# Tuning a nanobody against a LysR-type protein, one mutation at a time

A methionine on a target helix lay at the heart of this binding site, with the nanobody's CDR loops gathered around it. The target was an HTH LysR-type domain-containing protein from an unclassified Acinetobacter, possibly just one domain of it. All structures and binding outcomes described here came from computation, not measurement.

Target sequence: MDRNLQFLAPLNGINEKRLRYFYTVMMFGSMRKAADILNIEQSAMSRQIQLFESELKINLFKRKGRHIIPTEAAYLVLEYFKENKNRENELFDSLT

Starting nanobody: EVQLVESGGGLVQAGGSLRLSCVASGITLSNDALAWYRQPPGNERDWVATIYGTIIGYADSVKGRFTVSRDNAKNTLYLQMNSLEPEDTATYYCWDITNNIWGQGTLVTVSS

Predicted structure:
């Protein structure tokens, strides 16, 4: 397959479930709080973030004791999430 | 033009209180996920509190002392800070997470 045509594949190379988990951690600054909100175990949340980082081959968070600190890459992924949700909303508005 | 403007920072003695305000213009905050972060001198930004609908979260270090709230009529996010400690010294930023817009910050200094 021509690699220049890969951008015509589905819009995600990004796992949307893991993106939502990431977004919740950004929102509440805490793996524990995000896990509580999504009704999953904290260990499951941590694993999903680690899998997301491996999938993207970037570090999204630094650990400092019990605290997590977003990296610059995390803020770029957040912009992607916002833009992707806006595009989905525009599509739905056009269909209705 | 869209902007968030923090105010209410200043110098306060340990044990004191301050209320920070974050006023939005050019956007409406009422349905947004909103947060306070703080950046201590020489350190990275650290999460303080988030409000999204009825869901509110606090960092362990501020729970019980800080209260986040919003006034939709005034398009304003608040942070009530009580029982301030020197470790609370930082520049405080409001963040509209939904729109990914940061304010410019307000400095809080807590002296012993």
């Amino acid at each position: 397959m021509d690699r220049n045509l890969q951008f015509l594949a589905p819009l995600n190379g990004i796992n949307e479930k893991r993106l939502r988990y990431f977004y919740t951690v950004m929102m509440f600054g805490s793996m524990r709080k995000a896990a509580d909100i999504l009704n999953i175990e904290q260990s499951a949340m941590s694993r999903q973030i680690q899998l997301f980082e491996s999938e993207l081959k970037i570090n999204l968070f630094k650990r400092k004791g019990r605290h997590i600190i977003p990296t610059e890459a995390a803020y770029l992924v957040l912009e992607y999430f916002k833009e992707n949700k806006n595009r989905e909303n525009e599509l739905f508005d056009s269909l209705t | 033009e869209v902007q968030l403007v923090e105010s209410g920072g200043g110098l306060v003695q340990a044990g004191g209180s301050l209320r920070l305000s974050c006023v939005a213009s050019g956007i409406t905050l009422s349905n947004d996920a909103l947060a306070w972060y703080r950046q201590p001198p020489g350190n990275e930004r650290d999460w303080v509190a988030t409000i999204y609908g009825t869901i509110i979260g606090y960092a362990d270090s501020v729970k019980g002392r800080f209260t986040v709230s919003r006034d939709n009529a005034k398009n304003t996010l608040y942070l009530q800070m009580n029982s301030l400690e020197p470790e609370d010294t930082a520049t405080y930023y409001c963040w509209d997470i939904t729109n990914n817009i940061w304010g410019q910050g307000t400095l809080v200094t807590v002296s012993s």

Residues are numbered sequentially along each chain, not by an antibody scheme. The methionine was the target's Met27, flanked by Met26 and Phe28. The nanobody's CDR2 lay toward Phe28 and Ile37, and its CDR3 toward Tyr23, Tyr75 and Leu78. Each trial mutated the best design so far, called the template.

## Trial 1: T50I

When T50I was introduced into the template, predicted binding declined sharply. The binder's Thr50, in CDR2, had hydrogen-bonded to the backbone of the target's Met27 while resting against Met27 and Phe28. The variant could not be placed with confidence. Isoleucine is branched like threonine but is larger and has no hydroxyl, so crowding or loss of the bond probably mattered.

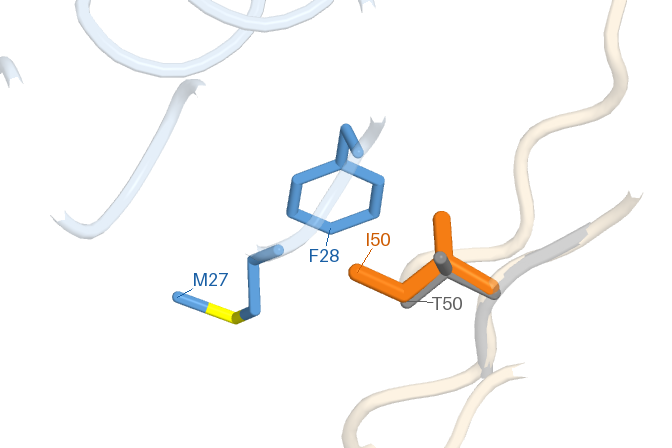
T50I laid onto the template's pose beside Met27 and Phe28, with the old side chain gray, the new one orange and target residues blue. Here and below, any dashes link polar atoms that lie close in one sampled model; some don't hold up in repeat predictions, and the text doesn't count them.

## Trial 2: Y52L

If Y52L was made, binding was expected to weaken greatly. Tyr52 of CDR2 had lain against the target's Met27, and the leucine variant had no reliable pose. Aromatic rings pair well with methionine's polarizable sulfur, which leucine may have been unable to imitate.

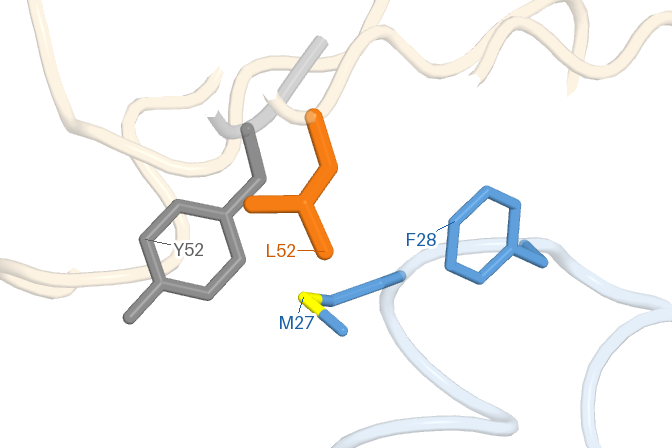
Y52L near the target's Met27 and Phe28.

## Trial 3: I97L

I97L, compared with the template, produced looser predicted binding. Ile97 in CDR3 had touched the target's Tyr23 and Met27, whereas the variant's placement was uncertain. Leucine is the same size but branches farther from the backbone, suggesting that shape mattered here as well as hydrophobicity.

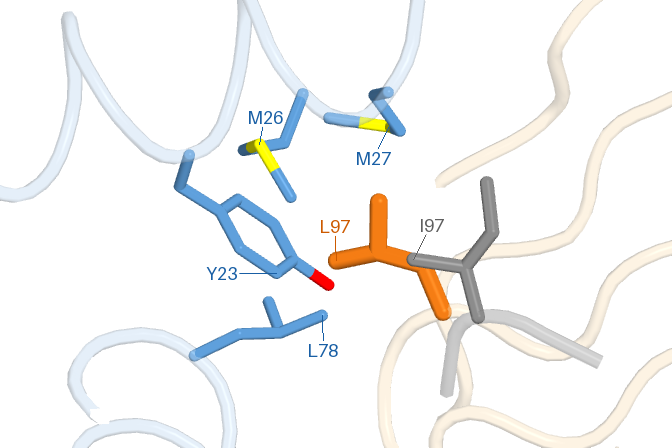
I97L among the target's Tyr23, Met26, Met27 and Leu78.

## Trial 4: L34T

When L34T was introduced, modelled binding held steady. Neither leucine nor threonine at this CDR1 position kept up any contact with the target, which likely explained the indifference. The starting design remained the template.

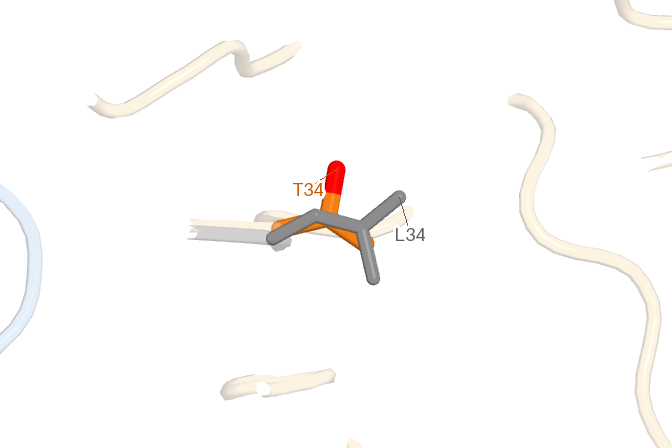
L34T, with no target residue close enough to be drawn.

## Trial 5: N100L

With N100L in the binder, binding was predicted to improve. Asn100 in CDR3 had touched and hydrogen-bonded to the target's Glu79. Leucine gave up that bond but lay across Leu78, Glu79 and Lys82. In the framework, the binder's Glu44 also gained contact with the target's Lys62, and Asp46 with Ile69.

Even charged residues such as glutamate and lysine have hydrocarbon stems, and covering these along with Leu78 was plausibly worth more than one hydrogen bond. N100L was carried into the template.

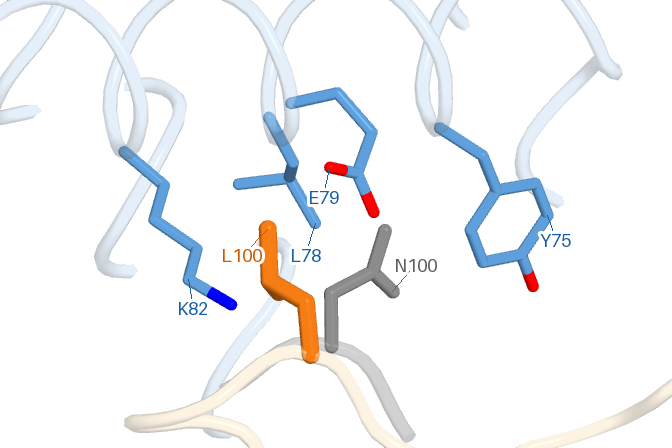
N100L beside the target's Tyr75, Leu78, Glu79 and Lys82.

## Trial 6: T50W

T50W, compared with the new template, produced far looser predicted binding. Threonine's bond to the target's Met27 backbone and its fit against Met27 and Phe28 gave way to an unreliable pose. The large indole probably could neither fit the space nor make the same bond.

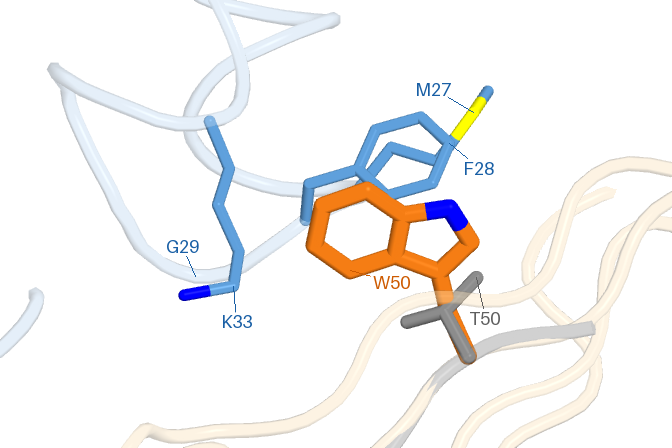
T50W laid onto the template's pose near the target's Met27, Phe28, Gly29 and Lys33.

## Trial 7: L100P

When L100P was introduced, computed binding fell steeply. The binder's Leu100 had covered the target's Leu78, Glu79 and Lys82, but no convincing complex emerged with proline. Although nonpolar, proline restricts the backbone and removes its amide hydrogen, so it may have distorted CDR3.

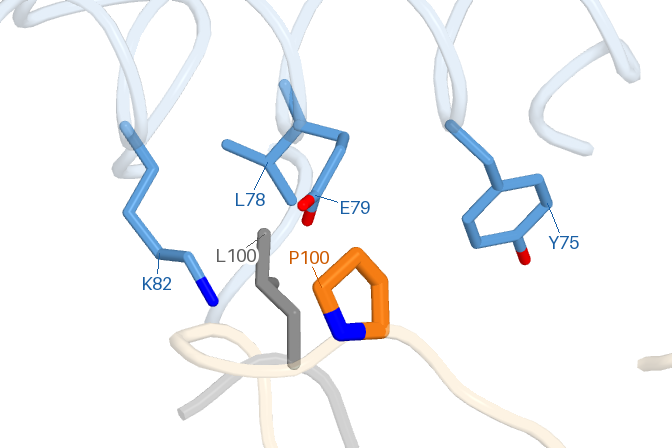
L100P near the target's Tyr75, Leu78, Glu79 and Lys82.

## Trial 8: A33L

If A33L was made, binding was expected to weaken severely. Ala33 in CDR1 had only grazed the target's Met27, and the leucine variant did not settle into a credible pose. A light contact need not mean spare room: the gap may have admitted little more than a methyl group.

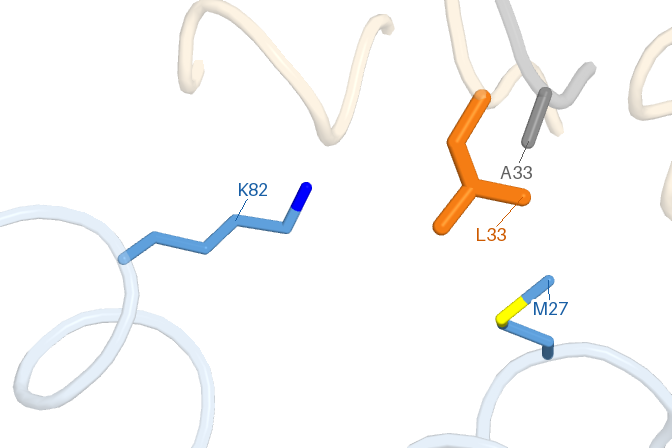
A33L with the target's Met27 and Lys82.

## Trial 9: I97V

I97V, compared with the template, produced tighter predicted binding. The binder's Val97 kept isoleucine's contacts with the target's Tyr23 and Met27 and added a hydrogen bond from its own backbone to Tyr23. Valine retains the branch next to the backbone that leucine lacked, and being one carbon smaller may have let the loop sit closer. I97V joined N100L in the template.

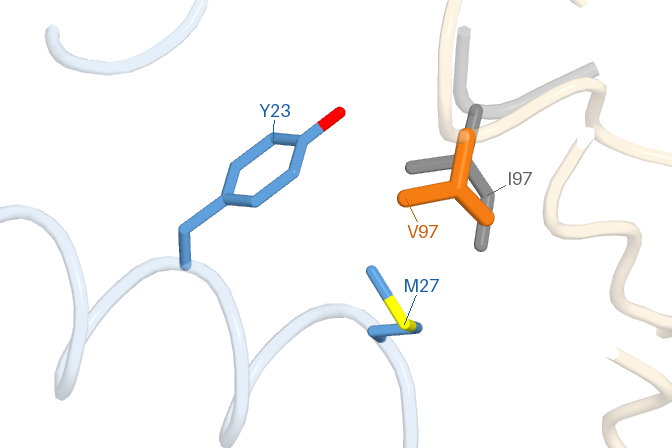
I97V against the target's Tyr23 and Met27.

## Trial 10: W95V

When W95V was introduced, predicted binding dropped heavily. Trp95 in CDR3 had spanned the target's Met26, Tyr75 and Leu78, and without it the binder's position became doubtful. Valine was presumably too small to cover so broad a hydrophobic patch.

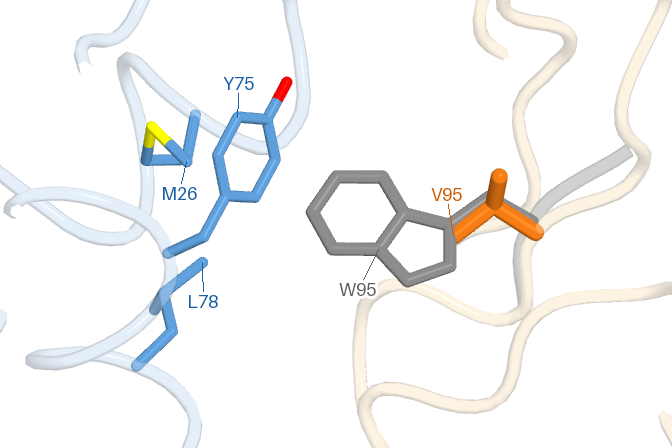
W95V facing the target's Met26, Tyr75 and Leu78.

## Trial 11: L100V

With L100V in the binder, binding was expected to stay about the same. Valine reached the same target residues as leucine: Leu78, Glu79 and Lys82. Elsewhere, the binder's Trp47 gained contact with Ser30 and its Asp60 formed a salt bridge with Arg32, while its Asp46 lost touch with Ile69. Either aliphatic side chain seemed to serve, and the template kept leucine.

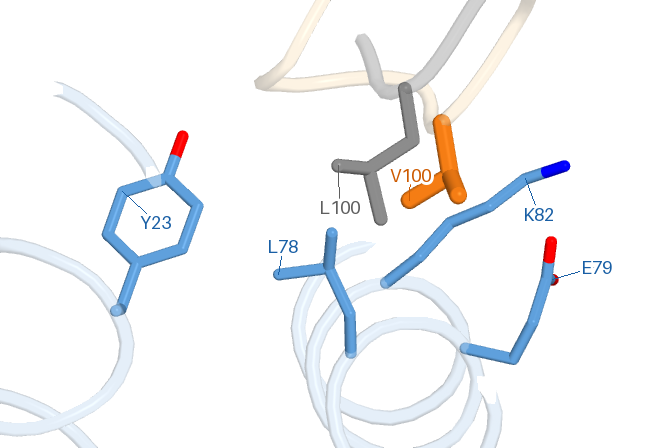
L100V near the target's Tyr23, Leu78, Glu79 and Lys82.

## Trial 12: V97D

V97D, compared with the template, produced much looser predicted binding. The binder's Val97 had nestled against the target's Tyr23 and Met27, with a backbone bond to Tyr23, but the aspartate variant had no dependable pose. Aspartate is also small, yet shielding its charge from water against these largely nonpolar neighbors was probably costly.

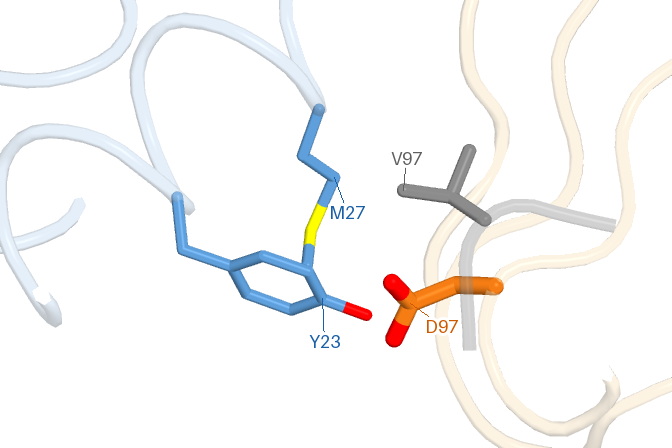
V97D laid onto the template's pose beside the target's Tyr23 and Met27.

## Trial 13: T50W

When T50W was introduced again, now alongside Val97, modelled binding once more declined sharply. The binder's Thr50 had still been bonded to the target's Met27 backbone and in contact with Phe28, and tryptophan again left the pose unresolved. The change in CDR3 had apparently made no room in CDR2.

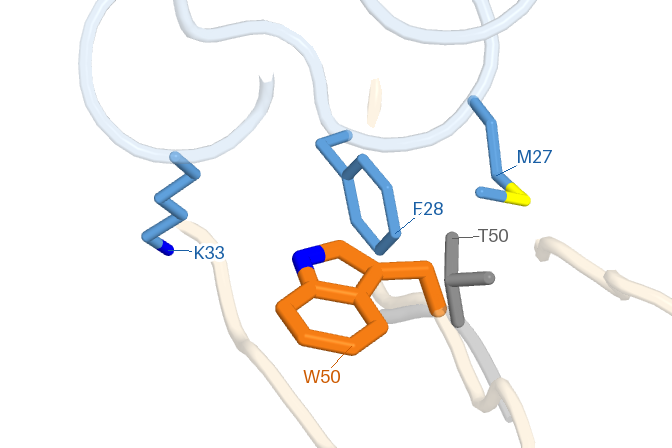
T50W near the target's Met27, Phe28 and Lys33.

## Trial 14: A33L

If A33L was made in this template, binding was again expected to weaken greatly. The binder's Ala33 now sat against the target's Met27, and leucine gave no trustworthy arrangement. The repeat supported the idea of a tight space.

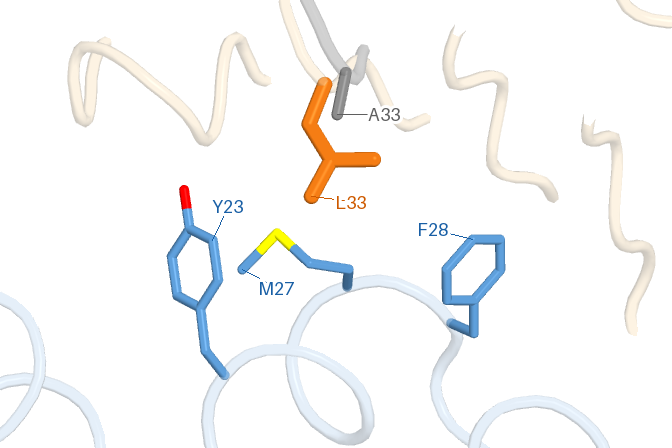
A33L among the target's Tyr23, Met27 and Phe28.

## Trial 15: T98M

T98M, compared with the template, produced looser predicted binding. Thr98 in CDR3 had brushed the target's Tyr23, while methionine brushed Phe81 instead. Trading one faint contact for another did not clearly explain the decline, and threonine stayed.

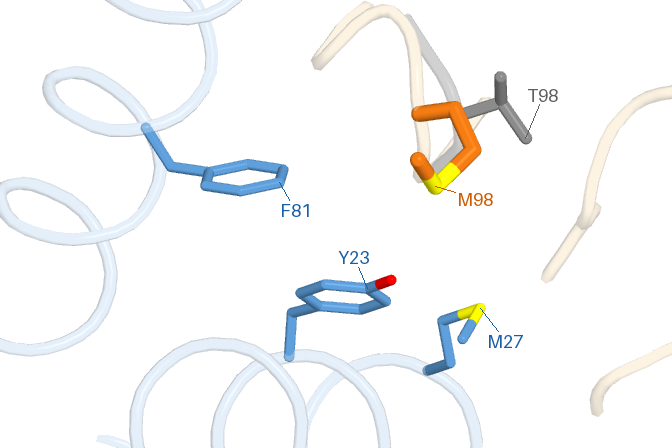
T98M near the target's Tyr23, Met27 and Phe81.

## Trial 16: T50Y

When T50Y was introduced, predicted binding fell a long way. The variant could not be positioned reliably, leaving no evident substitute for threonine's hold on the target's Met27 and Phe28. Tyrosine has a hydroxyl, but at the far end of a ring. Together with isoleucine and tryptophan, it suggested that the position needed a small side chain with its hydroxyl near the backbone.

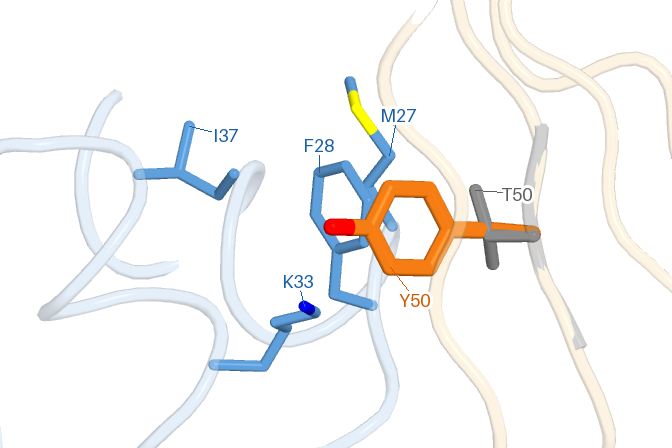
T50Y laid onto the template's pose near the target's Met27, Phe28, Lys33 and Ile37.

## Trial 17: G57E

With G57E in the binder, binding was predicted to improve greatly. Gly57 in CDR2 had scarcely reached the target's Lys33, whereas glutamate lay against both Phe28 and Lys33. In CDR3, the binder's Thr98 also gained a backbone hydrogen bond to the target's Lys85, and Leu100 gained contact with Phe81.

Glutamate's stem probably filled space that glycine had left empty. Its negative charge may also have suited Lys33, although no salt bridge appeared between them. G57E was carried forward.

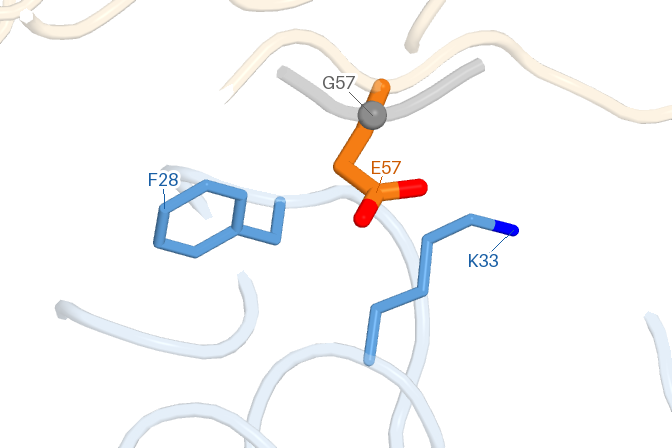
G57E beside the target's Phe28 and Lys33.

## The final design

The best design overall carried G57E + I97V + N100L. Its predicted binding was far better than the starting nanobody's, and its interface was modelled with confidence.

Final nanobody: EVQLVESGGGLVQAGGSLRLSCVASGITLSNDALAWYRQPPGNERDWVATIYGTIIEYADSVKGRFTVSRDNAKNTLYLQMNSLEPEDTATYYCWDVTNLIWGQGTLVTVSS

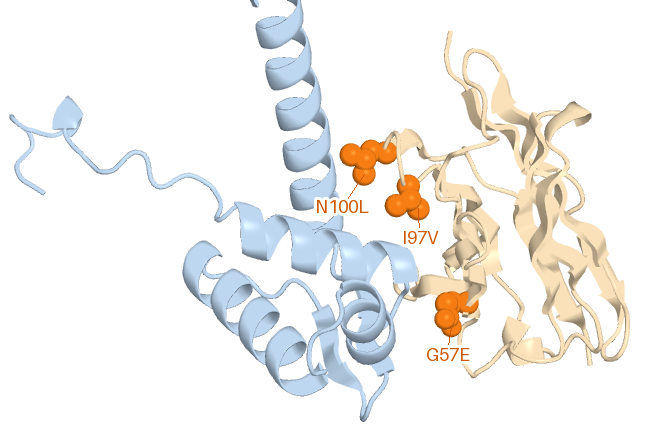
The whole final complex, with the target pale blue, the binder pale orange and the side chains that differ from the start as orange spheres.

## What this target wants from a binder

The predictions favored a close fit around the target's Met27 and Phe28. On the binder, that meant a small alanine at 33, threonine at 50 to bond with the target's backbone, tyrosine rather than leucine at 52, and glutamate at 57 reaching Phe28 and Lys33.

In CDR3, they favored a broad tryptophan at 95 over the target's Met26 and Leu78, a compact valine at 97 against Tyr23 and Met27, and threonine over methionine at 98. Position 100 did best with an aliphatic side chain, leucine or valine, near the target's Lys82.

The framework also carried part of the final interface, though these positions were never varied. The binder's Tyr37 bonded to the target's Met26 backbone, Glu44 formed a salt bridge with Lys62, Asp46 bonded to His67, Trp47 covered Phe28, and Arg45 and Trp102 met Tyr75.

The models argued against added bulk at 33 or 50, replacing the rings at 52 or 95 with smaller aliphatic groups, leucine or a negative charge at 97, and proline at 100.